# Substitutions in a helical minibinder against a Verrucomicrobiota transcriptional regulator

Target, a transcriptional regulator superfamily protein or one domain of it: MKLSVKLDYACRALARMASRRPSGELSRIEELADVEAIPANYLVQILGELRNGGLIESRRGKQGGYLLARAPEEITLREVIALVQGDVFGSVANPVGGSGSTVAKTWKVLQDCFEQKASELTVRDLMPDTTDEMYYI

Starting minibinder: SERQDQKDEALMDLNIKYMDLFIGWKNRANREGTEEAQRIAEAAVMELMGEHDRERAAIKEAFAQ

Predicted starting complex, target first:
């Protein structure tokens, strides 16, 4: 299993917007793409999916931009993964052979563990905490 | 500055236009649910990405000089 580039970019964008939520600062694609090293045209696609899924909002006008729709701790990584990547595990649509159903059942156990943990982690967990900030200073 | 504000607003409007176009294709493909619909949407989005890049570059050039 591999973190897709698209999911990595989405998480970076969400973390940046989350850091700006207390001040009310909005994010714009050109600046967000530069700060987070994301290709701008790809970021447009990603933010479109996040907006369509209700995780961010857009504001038009002179001081417009993008912001999280909810507090960072209210947005689970499971939600982000589902919107951006969909089925992370893929499924064996027709398990074949004498062991196919048992193999599929075993993979479901791993999938359930992943989904449980992804429901416990949130966008807040993508943000640096006070300890991490001390490291960088 | 007012010039930077105008550039930012033009880019914001352009990016929203393409965001809506991309999501429209993705939603149509998802409703259809076939591999063919997915391939058509991917090709359309690839074409739109090229157009988007050209329009973004044109806006940046217009405000650079």
């Amino acid at each position: 299993m591999k973190l897709s580039v698209k999911l990595d970019y989405a998480c970076r964008a969400l973390a940046r917007m989350a850091s700006r939520r207390p001040s009310g600062e909005l994010s714009r694609i050109e600046e967000l793409a530069d700060v987070e090293a994301i290709p701008a045209n790809y970021l447009v696609q990603i933010l479109g999916e996040l907006r369509n899924g209700g995780l961010i909002e857009s504001r038009r006008g002179k001081q417009g931009g993008y912001l999280l729709a909810r507090a960072p701790e209210e947005i689970t990584l499971r939600e982000v993964i589902a919107l951006v990547q969909g089925d992370v595990f893929g499924s064996v649509a027709n398990p074949v052979g004498g062991s196919g159903s048992t193999v599929a059942k075993t993979w479901k156990v791993l999938q359930d563990c992943f989904e449980q943990k992804a429901s416990e982690l949130t966008v807040r967990d993508l943000m640096p905490d006070t300890t991490d900030e001390m490291y960088y200073i | 500055s007012e010039r930077q504000d105008q550039k930012d607003e033009a880019l914001m409007d352009l990016n929203i236009k393409y965001m809506d176009l991309f999501i429209g294709w993705k939603n149509r493909a998802n409703r259809e649910g076939t591999e063919e619909a997915q391939r058509i949407a991917e090709a359309a989005v690839m074409e739109l990405m090229g157009e988007h890049d050209r329009e973004r570059a044109a806006i940046k050039e217009a405000f650079a000089q």

The site combined a helical surface, including target Asn41, Val44 and Gln45, with a strand-and-loop region around Arg60 and Tyr66. Binder helix 1 lay across both, while helix 2 reached target Glu30 and Asn41. All structures and binding outcomes here were computed predictions, not measurements. Each step was compared with the parent sequence, the best design up to that point.

## Step 1: F22I

Binder Phe22, in helix 1, rested against target Val44 and Gln45. F22I was expected to leave affinity intact. Isoleucine kept only Gln45, which binder Lys26 now also hydrogen-bonded to, perhaps offsetting the lost packing. The parent sequence kept Phe22.

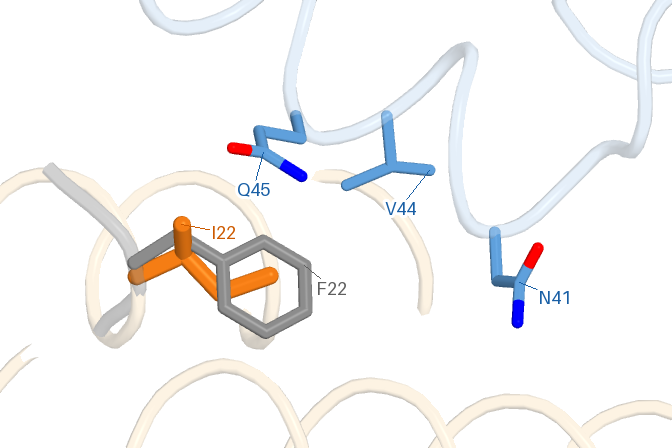
F22I, with the old side chain in gray, the new one in orange, and target Asn41, Val44 and Gln45 in blue. Here and below, any dashes link polar atoms that lie close in one sampled model; only those that persist from model to model count as bonds in the text.

## Step 2: D8E

Binder Asp8, in helix 1, formed a salt bridge with target Arg28. For D8E, the model expected binding to hold. The longer glutamate touched Arg28 without the bridge, suggesting that this charge pair contributed little. Asp8 stayed.

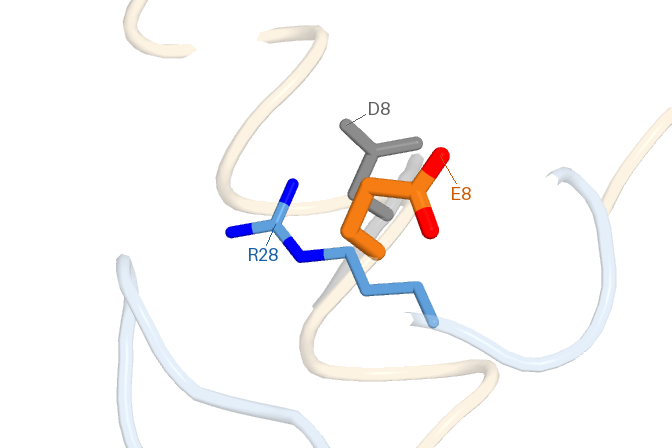
D8E beside target Arg28.

## Step 3: F22P

F22P replaced the binder ring lying against target Val44 and Gln45. Binding dropped sharply, per the model. The binder could not be placed reliably, probably because proline lacks a backbone amide hydrogen and disrupted helix 1. The substitution was discarded.

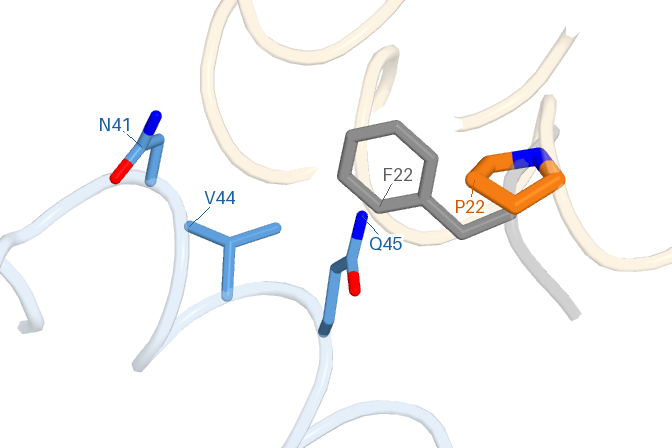
F22P with target Asn41, Val44 and Gln45.

## Step 4: M12F

Binder Met12, in helix 1, contacted target Gly65 and Tyr66. M12F was expected to raise affinity. Phenylalanine kept both and added target Arg59 and Arg60, its broad ring plausibly covering the strands and loop more fully. Binder Ile16 also gained target Tyr66, while binder Asp8 lost its salt bridge. M12F entered the parent sequence.

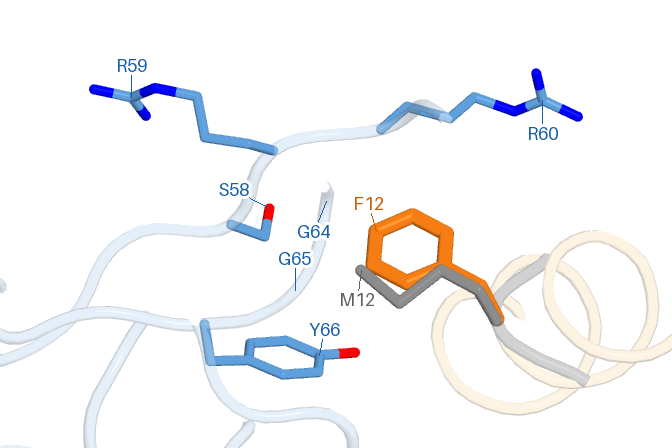
M12F among target Arg59, Arg60, Gly65 and Tyr66.

## Step 5: E9Q

Binder Glu9, in helix 1, only grazed the target loop from Arg60 to Lys62. For E9Q, predicted binding held. Glutamine lay against Arg60 and hydrogen-bonded to the backbone of target Gly61, but such a bond may merely replace one to water. Glu9 was retained.

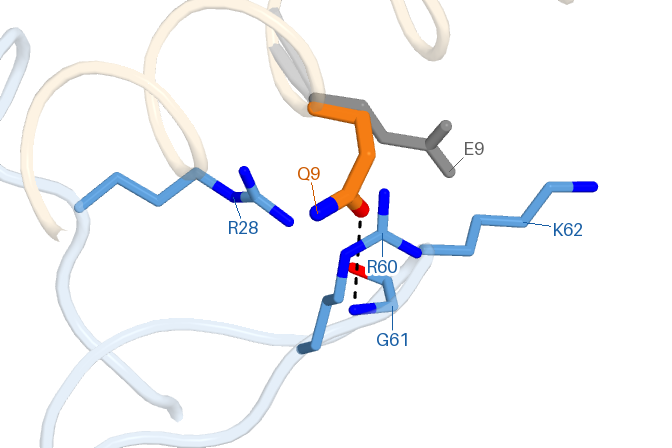
E9Q near target Arg60, Gly61 and Lys62.

## Step 6: D8A

D8A removed the carboxylate of binder Asp8, which leaned on target Arg28. Modelled binding held steady. Alanine still touched Arg28, again suggesting that the charge was dispensable. The parent sequence was unchanged.

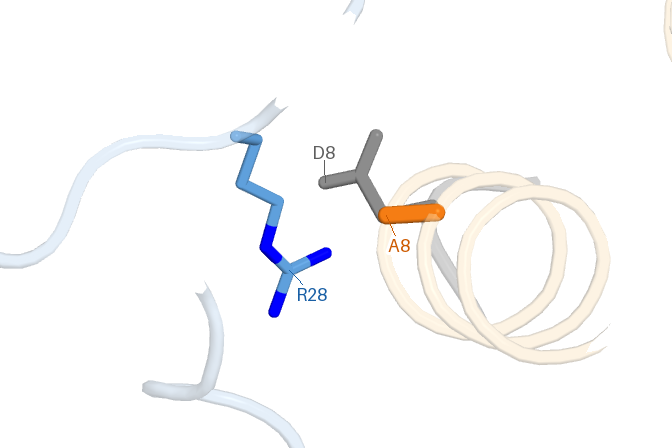
D8A beside target Arg28.

## Step 7: I16E

Binder Ile16, in helix 1, sat against target Tyr66. I16E was expected to preserve affinity. Glutamate kept that contact, adding a hydrogen bond to Tyr66 and a salt bridge with target Arg51. Contacts lost by binder Asp5, Asp8 and Phe12 may have cancelled these gains. Ile16 stayed.

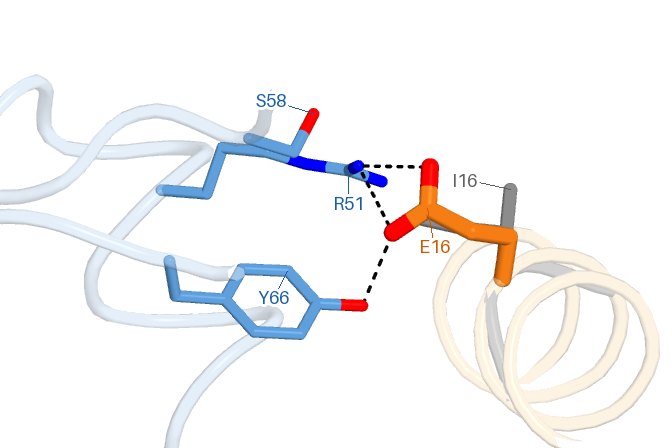
I16E with target Arg51, Ser58 and Tyr66.

## Step 8: L11F

Binder Leu11, in helix 1, touched target Glu30. For L11F, the model expected little change in binding. The ring reached only the same glutamate, probably a poor partner for extra hydrophobic bulk, while binder Phe12 and Ile16 lost some packing. Leu11 was kept.

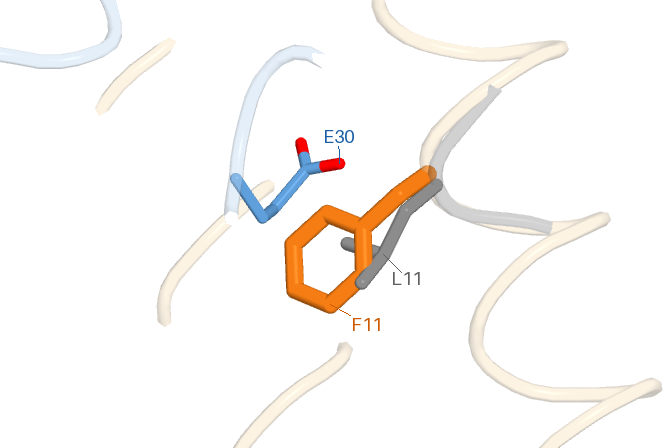
L11F beside target Glu30.

## Step 9: M19G

M19G removed a side chain of binder helix 1 that nestled among target Val44, Leu47, Gly48, Arg51 and Tyr66. Binding fell steeply, per the model. Glycine merely brushed Val44, likely leaving a hydrophobic hollow empty and possibly loosening the helix. Met19 stayed.

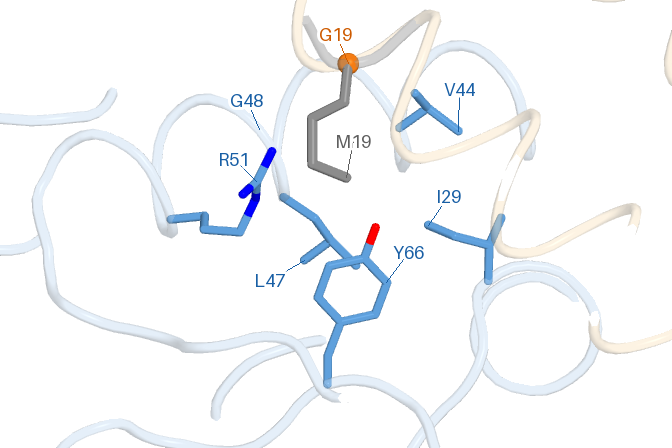
M19G facing target Val44, Leu47, Gly48, Arg51 and Tyr66.

## Step 10: M19W

M19W put tryptophan where binder Met19 met the target helix and Tyr66. It was expected to lower affinity greatly. No dependable bound arrangement emerged, so contacts could not explain the result, though the rigid indole may have been too bulky for the hollow. The parent sequence kept Met19.

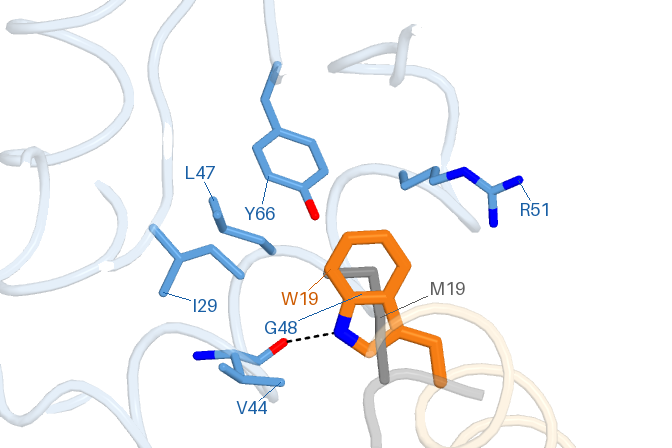
M19W facing target Val44, Leu47, Gly48, Arg51 and Tyr66.

## Step 11: D53Q

Binder Asp53, in helix 2, hydrogen-bonded to target Asn41. For D53Q, the model expected binding to hold. Glutamine scarcely reached Asn41, implying that the bond was not essential. The substitution was not carried forward.

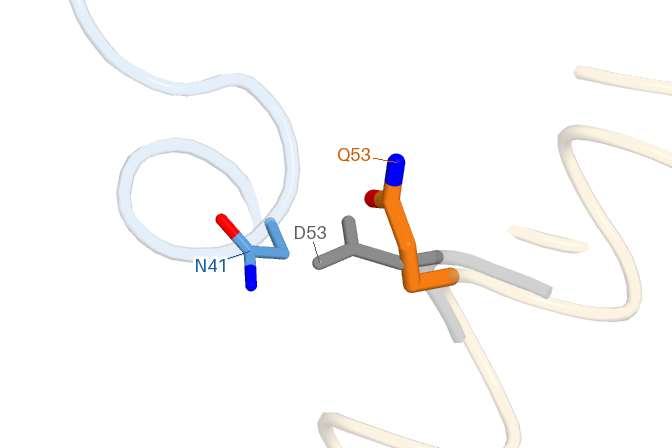
D53Q beside target Asn41.

## Step 12: M49F

M49F replaced a methionine of binder helix 2 that contacted target Asn41. Binding rose, per the model. Phenylalanine kept Asn41 and extended to target Tyr42 and Gln45, while binder Phe12 gained target Ser58. The ring probably gave helix 2 a broader footing on the target helix. M49F joined the parent sequence.

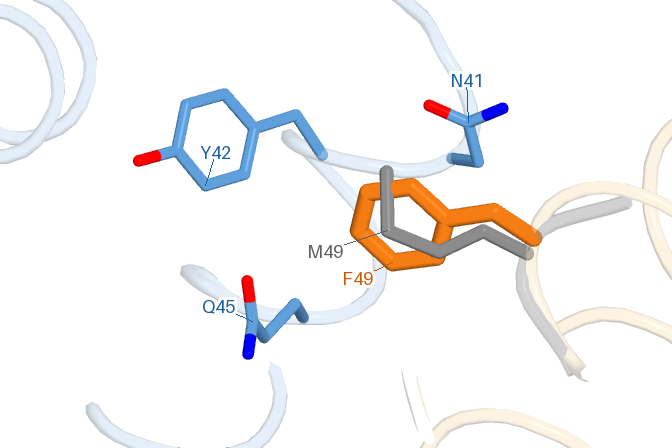
M49F with target Asn41, Tyr42 and Gln45.

## Step 13: F12V

Binder Phe12 covered target Ser58, Arg59, Arg60, Gly65 and Tyr66. F12V was expected to reduce affinity severely. Valine lost all of these and touched target Arg28 and Gly64 instead, and binder Met19 lost target Val44. The short, branched side chain apparently could not span the strand surface, and new polar contacts elsewhere did not compensate. Phe12 stayed.

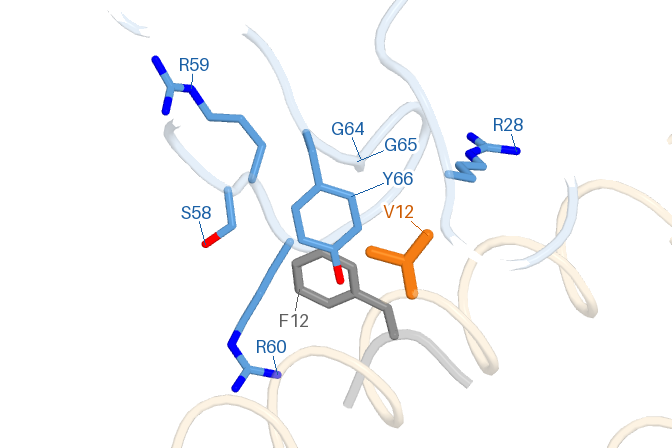
F12V among target Arg28, Ser58 to Arg60, and Gly64 to Tyr66.

## Step 14: F22M

Binder Phe22 still lay against target Val44 and Gln45. For F22M, the model expected binding to rise. Methionine had the same partners, so its own contacts did not explain the gain. Its flexibility may have let helix 2 settle, since binder Phe49 gained a backbone hydrogen bond to target Asn41 and binder His52 reached target Ala40. F22M was carried forward.

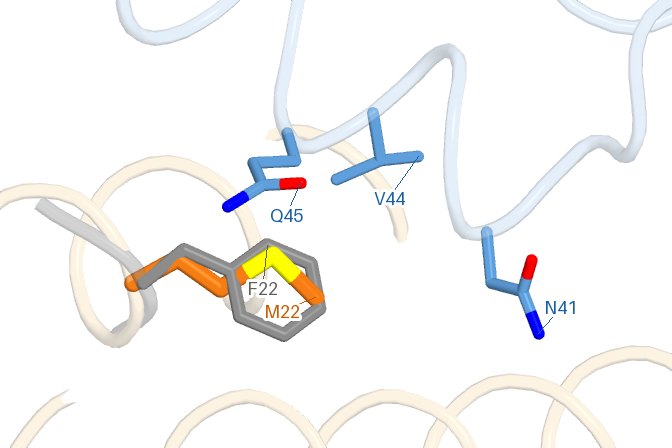
F22M with target Asn41, Val44 and Gln45.

## Step 15: D8Y

D8Y placed a ring where binder Asp8 touched target Arg28. Modelled binding dropped. Tyrosine kept Arg28, met target Gly64 and hydrogen-bonded to its backbone. However, binder Leu11 lost target Glu30, and binder His52 and Arg56 lost target Ala40, suggesting that the added bulk shifted the binder. Asp8 was retained.

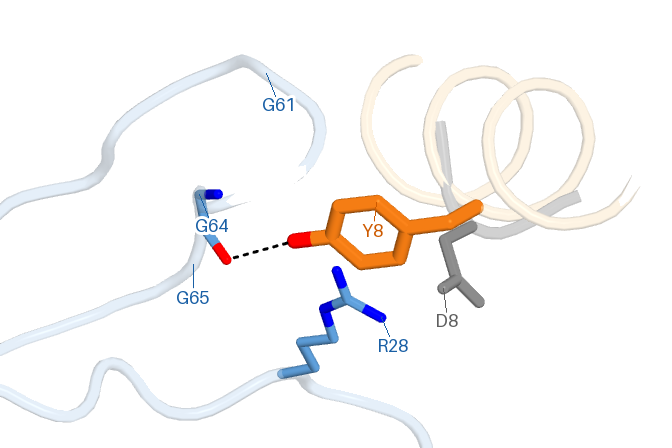
D8Y near target Arg28, Gly61, Gly64 and Gly65.

## Step 16: N27T

Binder Asn27, in helix 1, made only glancing contact with target Asn52. N27T was expected to leave affinity intact. Threonine had no persistent target partner, consistent with a position at the edge of the interface. Asn27 stayed.

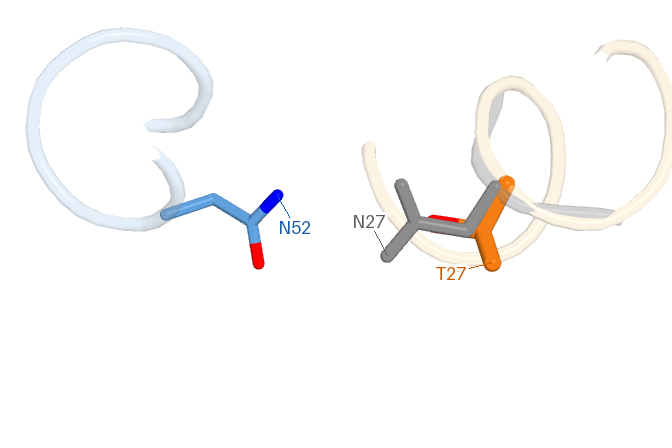
N27T near target Asn52.

## The resulting design and the target's preferences

The best design carried M12F/F22M/M49F and was predicted to bind far better than the start.

Final sequence: SERQDQKDEALFDLNIKYMDLMIGWKNRANREGTEEAQRIAEAAVMELFGEHDRERAAIKEAFAQ

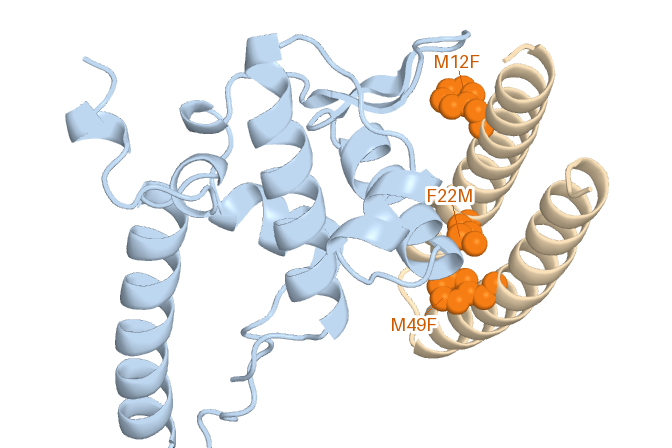
The final complex, with the target in pale blue, the binder in pale orange and the M12F/F22M/M49F side chains as orange spheres.

The predictions favored well-fitted hydrophobic side chains at binder positions 12, 19, 22 and 49. Phenylalanine suited position 12, over target Arg59, Arg60, Gly65 and Tyr66, and position 49, against target Asn41, Tyr42 and Gln45. Methionine suited position 19, among target Val44, Leu47, Gly48 and Tyr66. It also outranked phenylalanine at position 22, beside target Val44 and Gln45.

Salt bridges surrounded this core, pairing binder Asp13, Asp20 and Lys26 with target Arg60, Arg51 and Glu49, respectively, and binder Arg56 and Lys60 with target Glu30. None of these binder residues was substituted, so their contributions remained untested. Polar contacts added or removed at binder positions 9, 16 and 53 made little predicted difference.

The model disfavored valine at binder position 12, glycine or tryptophan at 19, proline at 22 and tyrosine at 8. Overall, it favored intact helices with rings over the broader target surfaces and flexible methionines between them.